Engineer: The surface in question is a mostly helical face of a HEPN domain-containing protein from bacteria. It mixes greasy patches with charged residues of both signs. The binder is a nanobody that covers this face with its three variable loops, CDR1, CDR2 and CDR3. Positions are counted straight along each chain, not by an antibody numbering scheme.
Target sequence: MAKLAQAWQRSSREDFKVAKSLFDNKHYAYCLFFCHLAVEKALKRIYLLRQQKLPPFVHNLVRIADESGLQLDNALRMDLQELTTFNIKARYEIVKAQFHRQANKSYTQKWPTRSTEILNLLKKAR
Starting binder sequence: DVQLVESGGGLVQPGGSLRLSCAASESSFSIFTMAWYRQGPGEQRELVAVIIPDGFAIYADSVKGRFTISRDNAKNMVYLLMSNLRPEDTAVYYCNRIPGSPWGQGTQVTVSS

Modelled complex:
């Protein structure tokens, strides 16, 4: 269990480095996608540590957090809800073009910063 | 420390196909985002394709529609199926975690008449 939790944390850090690199290279939609993925892996680590079970194979961040037993204030819950949409929107052809247009620098730039804050908070919650 | 062994390269005619394989050493392979990179003569190493744990893939524009990345988490393998190959696809191909860690030897792909 401890080795698996460390792997989730390491993979989360690696994916977040990808998100920051994608932002710097103006690939904003995929930056948002990797922000979601980094937070997802951080939450799956918490789930594993608190529940002593493998986390569910899902992408909904609020569901992972709630099922792990983590207490979410309203602001964090809303952020996790919006982050979850980035995973969905980047995948599906019908909405993908709109998401790539919506994800400009102005919209995207807050999310690496906010994701850093969330990831730091999740380290402390453990 | 993950060790990565690339294979499956070779000489192929334009329009041909090749399947690259990457064997990863142990650890929690199924959790990690994996990628294929390539480096042509005198060029910087570039990202070709990315695959996340659940199998979702992202491709560089230059290979989109021609290359398919896949993974077998049970066997700790990553694959790159390359179709409709062009001379500009000539490169040494590497697999790695993202962002890259120590690089393996790679596998040479040469597309020539």
């Amino acid at each position: 269990m401890a080795k698996l939790a460390q792997a989730w944390q390491r993979s989360s850090r690696e994916d977040f480095k990808v998100a920051k690199s994608l932002f710097d290279n103006k690939h904003y939609a995929y930056c948002l996608f990797f922000c979601h993925l980094a937070v997802e892996k951080a939450l799956k680590r918490i789930y594993l540590l608190r529940q002593q079970k493998l986390p569910p194979f899902v992408h909904n961040l609020v569901r992972i957090a709630d099922e792990s037993g983590l207490q979410l204030d309203n602001a964090l819950r809303m952020d996790l809800q919006e982050l979850t949409t980035f995973n969905i929107k980047a995948r599906y052809e019908i909405v993908k073009a709109q998401f790539h247009r919506q994800a400009n620098k102005s919209y995207t730039q807050k999310w690496p910063t906010r994701s850093t804050e969330i990831l730091n908070l999740l380290k402390k919650a453990r | 420390d993950v060790q990565l062994v690339e294979s499956g390269g070779g000489l192929v005619q334009p329009g041909g196909s090749l399947r690259l394989s990457c064997a990863a050493s142990e650890s929690s392979f199924s959790i990690f985002t994996m990628a294929w990179y390539r480096q042509g003569p005198g060029e910087q190493r570039e990202l070709v394709a990315v695959i996340i744990p659940d199998g979702f893939a992202i491709y560089a524009d230059s290979v989109k529609g021609r290359f398919t990345i896949s993974r077998d988490n049970a066997k700790n393998m990553v694959y790159l199926l390359m179709s409709n190959l062009r001379p500009e696809d000539t490169a040494v191909y590497y697999c790695n975690r993202i962002p890259g860690s120590p690089w393996g030897q790679g596998t040479q792909v040469t597309v020539s008449s």

Analyst: The structures and the binding outcomes are both computed, so experiments could well disagree, and whether any of these designs really binds is unknown. Each candidate is compared with the best design so far, and its substitutions are kept only if it is predicted to be better.

Engineer: The first candidate changes two CDR2 residues of the starting design: F to L at position 56 and I to M at position 58. Characterise the effect on binding to the target.

Analyst: Binding is predicted to suffer, so the starting design stays. F56 packs against the target's F33 and R91, and L56 still does. I58 sits on the target's Y30 and F34, and M58 adds F33. The contact list therefore doesn't explain the loss. One possibility is that L56 gives up an aromatic ring beside F33, but the two changes can't be separated.

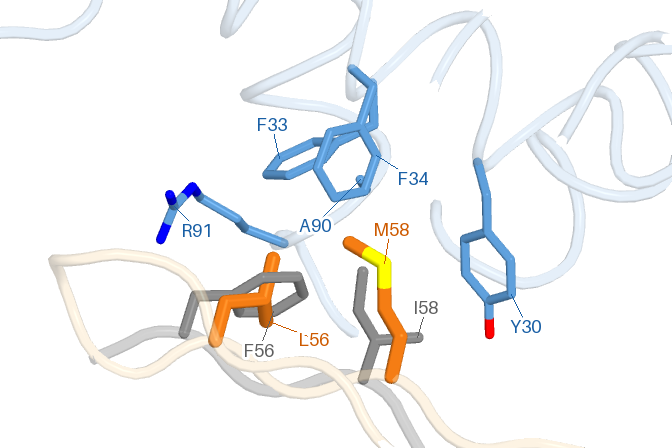
The substitutions F to L at position 56 and I to M at position 58, near the target's Y30, F33, F34, A90 and R91, with the old side chains in gray, the new ones in orange and the target's residues in blue. Dashes in these pictures mark polar contacts in a single prediction; the text follows the consensus of the predictions, so the two can differ.

Engineer: Next, S to V at position 28 in CDR1, with D to S at position 54 in CDR2. What is the expected effect on binding, in short?

Analyst: It is expected to diminish binding, and by a large margin, so neither change is kept. D54 forms a salt bridge with the target's R91, hydrogen-bonds to its H59 and packs on F57. S54 has only slight contact with R91. At the other site, V28 does settle on the target's A7, where S28 made little contact. The likely reason for the drop is the lost negative charge opposite R91, though the pair was tested together.

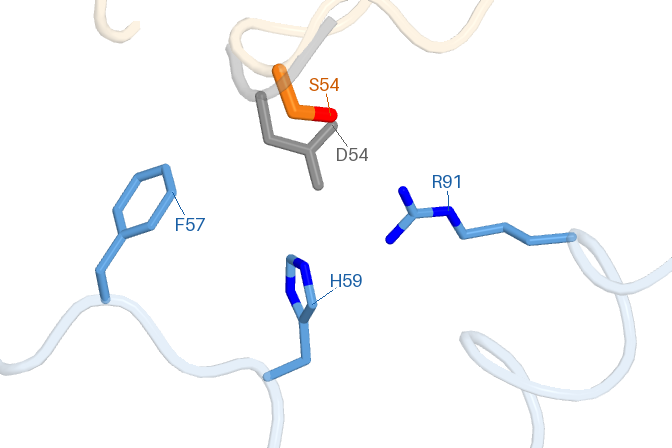
The substitution D to S at position 54, with the target's F57, H59 and R91.

Engineer: The next candidate has I to W at position 31 in CDR1 and P to Y at position 99 in CDR3. Would it bind better or worse than the best design so far?

Analyst: Worse, according to the prediction, and the starting design remains the reference. I31 packs on the target's L4, A7 and W8, while its backbone hydrogen-bonds to S11 and K41. W31 keeps the backbone bonds but loses A7. Y99 leaves the target's E14, where P99 rested, for K17 and V18. Perhaps the large W fits poorly in this spot, but Y99 could equally be to blame.

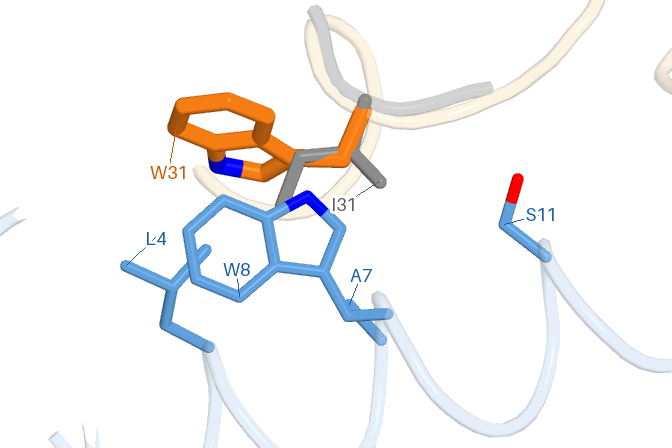
The substitution I to W at position 31, with the target's L4, A7, W8 and S11.

Engineer: Two CDR1 substitutions now: S to F at position 28 and I to V at position 31. Say whether they raise binding.

Analyst: They do, in the prediction, and both are carried forward. S28 made only slight contact with the target's L4 and A7. F28 packs firmly on both and also on the carbon chain of K3. V31 keeps A7, W8 and the backbone bonds to S11 and K41, and gives up L4. A plausible reading is that a greasy ring at 28 covers a greasy patch that serine left largely unused. How much V31 adds is not isolated.

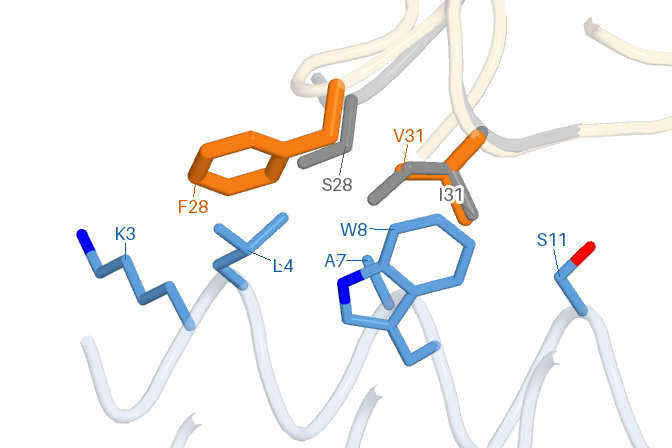
The substitutions S to F at position 28 and I to V at position 31, with the target's K3, L4, A7, W8 and S11.

Engineer: On that new best design, F becomes Y at position 32 in CDR1 and R becomes S at position 97 in CDR3. Does the candidate bind less well?

Analyst: Yes, much less well by prediction, and both are dropped. R97 forms a salt bridge with the target's E14, despite having the like-charged R10 nearby. S97 has no steady contact with the target at all. Y32 keeps A7 and S11 but loses F32's packing on R10 and E14. The missing positive charge opposite E14 probably matters, though Y32 may contribute.

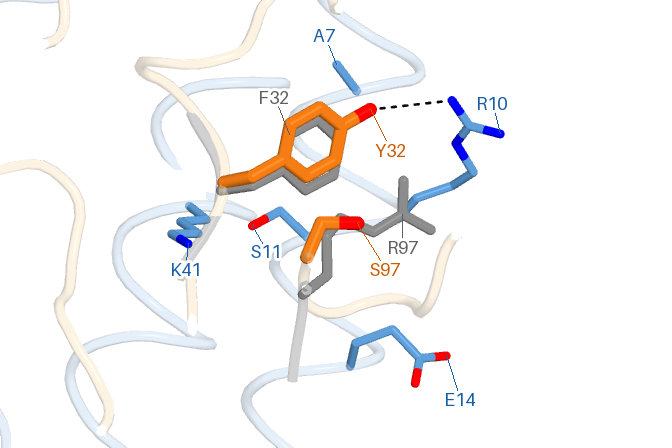
The substitutions F to Y at position 32 and R to S at position 97, with the target's A7, R10, S11, E14 and K41.

Engineer: Next come V to F at position 31 in CDR1 and F to Y at position 56 in CDR2. Characterise the effect.

Analyst: Binding is predicted to suffer badly, so V31 and F56 stay. On paper both newcomers gain: F31 adds the target's L4 to the contacts of V31, and the side chain of Y56 adds a hydrogen bond to the backbone of A90. The costs appear at the neighbours. F32 loses A7, T33 loses its hydrogen bond to K41, and P53 no longer packs on K41. The extra bulk at 31 may disturb the loop around it, but that is only an inference.

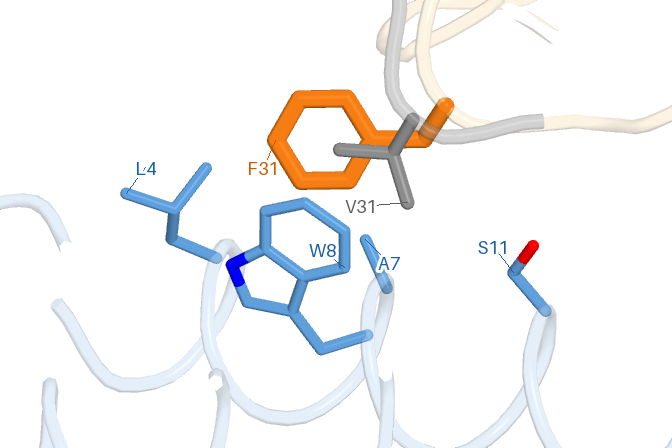
The substitution V to F at position 31, with the target's L4, A7, W8 and S11.

Engineer: What is the expected effect of F to D at position 32, in CDR1, combined with D to T at position 54, in CDR2?

Analyst: It is expected to diminish binding, and the best design so far is unchanged. The modelled pose itself differs. D32 has no steady target contact, where F32 packed on A7, R10, S11 and E14. T54 has lost both the salt bridge with R91 and the hydrogen bond to H59, and only grazes the target's H27. One change removes a greasy ring and the other a negative charge, and the prediction doesn't say which weighs more.

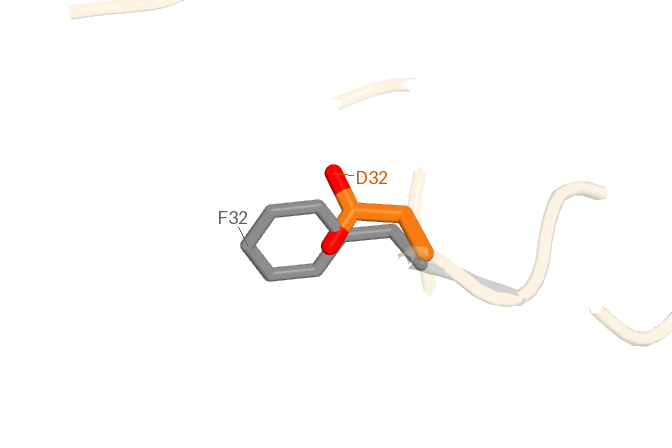
The substitution F to D at position 32, with the old binder laid onto the new pose and no target residue close enough to be drawn.

Engineer: T to Q at position 33 in CDR1 and P to K at position 53 in CDR2. Would this candidate bind better or worse?

Analyst: Far worse, in the prediction, so T33 and P53 are retained. T33 hydrogen-bonds to both D15 and K41 of the target, whereas Q33 keeps only D15. P53 packs on K41, and K53 loses that contact and lies close to K44. I52 also loses its packing on L37. Putting a lysine among the target's lysines invites repulsion, which is a reasonable suspect, but Q33 is not cleared.

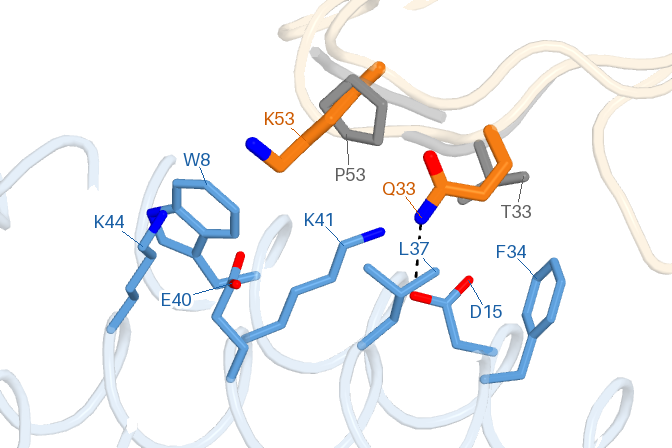
The substitutions T to Q at position 33 and P to K at position 53, with the target's W8, D15, F34, L37, E40, K41 and K44.

Engineer: F to W at position 28, in CDR1, and D to Y at position 54, in CDR2. Say whether they raise binding.

Analyst: They don't; they are predicted to lower it, and neither is kept. W28 packs on the same K3, L4 and A7 as F28, so nothing is visibly lost there. Y54 packs on the target's F57 and H59, but the salt bridge with R91 is gone. The likelier cause is again the missing negative charge, since packing alone doesn't replace it.

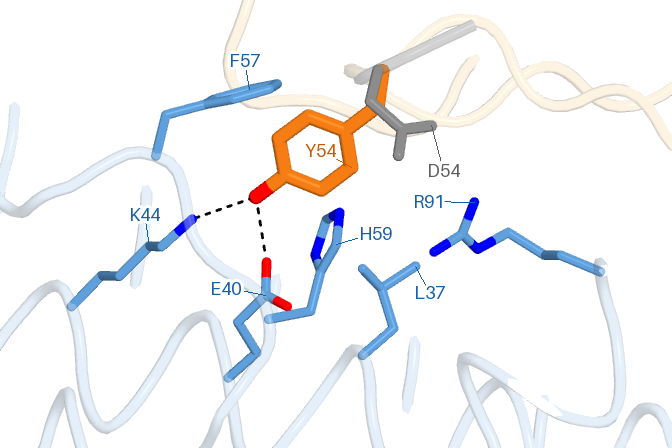
The substitution D to Y at position 54, with the target's L37, E40, K44, F57, H59 and R91.

Engineer: Two isoleucines are trimmed to valine, at position 58 in CDR2 and position 98 in CDR3. Does this candidate bind less well?

Analyst: No, about as well, by prediction. With no gain, the best design so far keeps both isoleucines. V58 holds on to the target's Y30 but gives up F33 and F34. V98 keeps V18 and adds E14. Both replacements are still greasy and branched, which may be why the model tolerates them. A small loss at one site could also be hiding a small gain at the other.

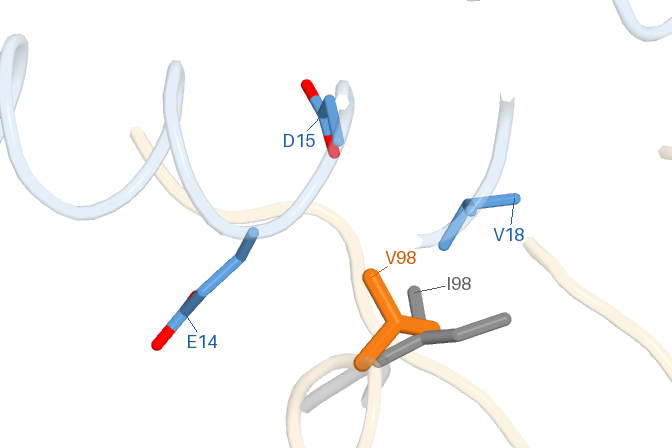
The substitution I to V at position 98, with the target's E14, D15 and V18.

Engineer: T to Y at position 33, in CDR1, with I to R at position 98, in CDR3. Characterise the effect.

Analyst: Binding is predicted to suffer greatly, and both are rejected. Y33 packs on E14 and V18 but loses T33's hydrogen bonds to D15 and K41. R98 makes a salt bridge with E14, yet gives up the greasy contact I98 had with V18. The binder's E26 also gains a salt bridge with R10, while P53 and P99 lose their packing on K41 and E14. New charge pairs evidently don't compensate in the model, perhaps because a charged side chain suits the spot by V18 poorly.

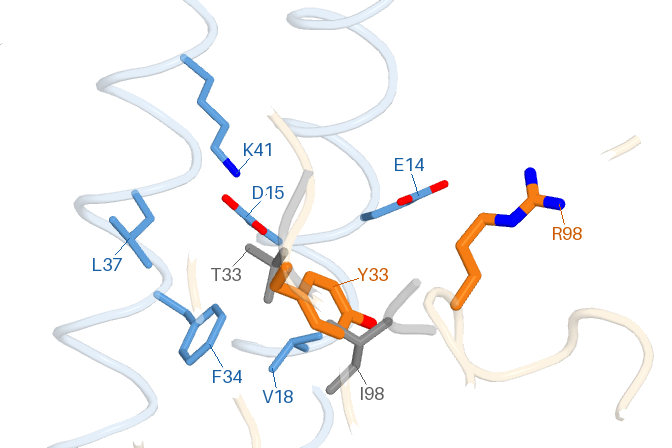
The substitutions T to Y at position 33 and I to R at position 98, with the target's E14, D15, V18, F34, L37 and K41.

Engineer: I to V at position 58 in CDR2 returns, this time with R to T at position 97 in CDR3. What is the expected effect?

Analyst: It is expected to diminish binding strongly, so I58 and R97 stay. V58 again keeps only Y30. T97 has just a slight contact with E14, where R97 had a salt bridge. V58 was part of a pair predicted to be neutral, so suspicion falls on the lost positive charge at 97, though that isn't proof.

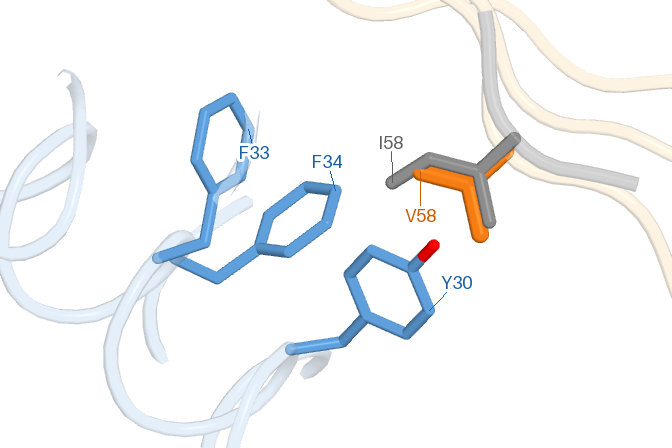
The substitution I to V at position 58, with the target's Y30, F33 and F34.

Engineer: Two CDR2 substitutions: F to D at position 56 and I to Y at position 58. Better or worse than the best design so far?

Analyst: Much worse, by prediction, and nothing is carried forward. The model doesn't settle on a reliable placement for this candidate, so no new contacts can be read from it. What is at stake is known: F56 packs on F33 and R91, and I58 on Y30, F33 and F34. A charged aspartate is a poor match for the greasy F33, which may account for part of the drop.

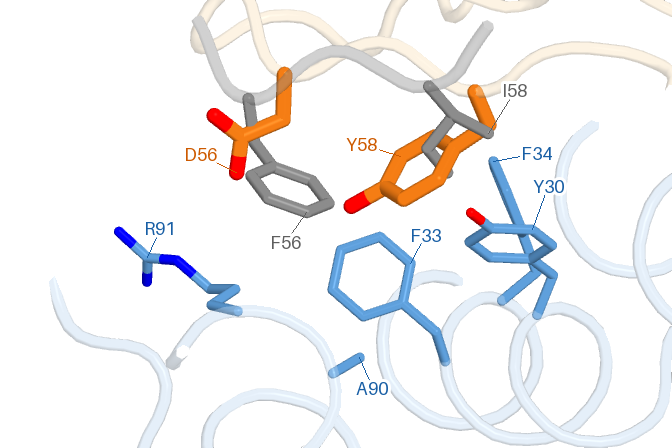
The substitutions F to D at position 56 and I to Y at position 58, with the target's Y30, F33, F34, A90 and R91.

Engineer: F to I at position 32 in CDR1 and F to L at position 56 in CDR2. Say whether they raise binding.

Analyst: They don't; binding is predicted to fall, and both phenylalanines remain. I32 only skims S11, E14 and K41, whereas F32 packed on A7, R10, S11 and E14. L56 keeps F33 and R91, as it did before, and I58 loses F33. The smaller side chain at 32 probably covers too little of the target, but L56 has now been in two weaker candidates and may share the blame.

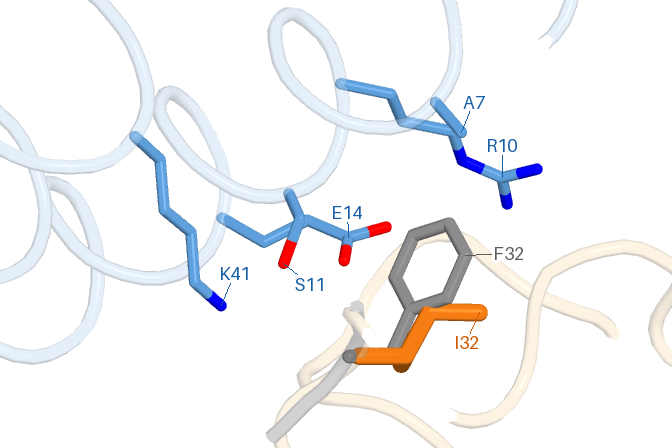
The substitution F to I at position 32, with the target's A7, R10, S11, E14 and K41.

Engineer: Leucine at two CDR1 positions, replacing F at position 28 and V at position 31. Does the candidate bind less well?

Analyst: Yes, less well, in the prediction, so F28 and V31 stay. L28 keeps L4 and A7 but loses K3. L31 gains L4 while keeping A7, W8 and the backbone bonds. Nearby, T33 loses its hydrogen bond to K41. The aromatic ring missing at 28 is one candidate reason, and the longer side chain at 31 is another.

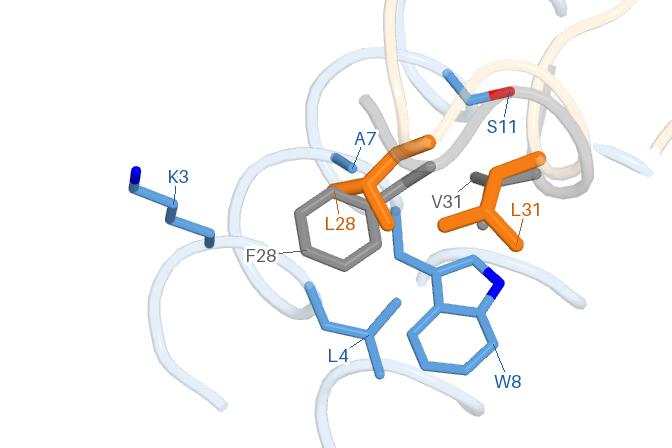
The substitutions F to L at position 28 and V to L at position 31, with the target's K3, L4, A7, W8 and S11.

Engineer: In CDR3, I to V at position 98 and P to S at position 99. Characterise the effect.

Analyst: Binding is predicted to improve, and both are carried forward. V98 keeps V18 and adds E14. S99 still packs on E14 and K17, as P99 did, and its side chain gains a hydrogen bond to the backbone of E14. That polar contact is a likely contributor, since V98 was also in the pair predicted to be neutral. S99 was never tried alone, however.

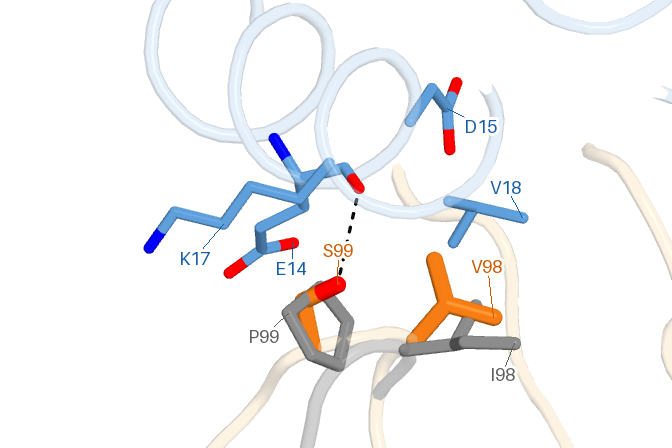
The substitutions I to V at position 98 and P to S at position 99, with the target's E14, D15, K17 and V18.

Engineer: Which design comes out on top overall?

Analyst: This last one, predicted to be far better than the start. It carries four substitutions: F28, V31, V98 and S99.
Best design sequence: DVQLVESGGGLVQPGGSLRLSCAASESFFSVFTMAWYRQGPGEQRELVAVIIPDGFAIYADSVKGRFTISRDNAKNMVYLLMSNLRPEDTAVYYCNRVSGSPWGQGTQVTVSS

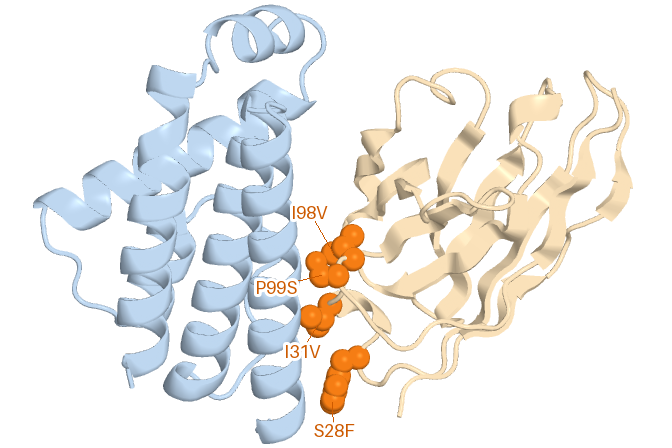
The whole final complex, with the target in pale blue, the binder in pale orange and the side chains that differ from the start as orange spheres.

Engineer: So what does this target want from a binder?

Analyst: The predictions favor three things, with the caveat that every substitution was tested in a pair.

The first is charge in the right places. Position 54 wants a negative side chain for the target's R91 and H59; S, T and Y all came in weaker candidates. Position 97 wants a positive one for E14, and both S and T came with large losses. Avoid adding a lysine at 53, near K41 and K44.

The second is greasy side chains of the right size. F suits 28, over K3, L4 and A7, and F suits 32, over A7, R10 and S11. F is also favored at 56, against F33 and R91, although the contacts don't fully show why L and Y do less well. At 31, V is the safest choice, as W, F and L all appeared in weaker candidates. At 58, keep I; V looks tolerable, while M and Y do not. At 98, a branched greasy residue, V or I, suits V18, and arginine is best avoided.

The third is small polar side chains where they can hydrogen-bond. T at 33 reaches both D15 and K41, which neither Q nor Y manages. S at 99 reaches the backbone of E14.

One habit is worth keeping: don't judge a substitution by its new contacts alone. Several candidates gained a contact and were still predicted to bind less well.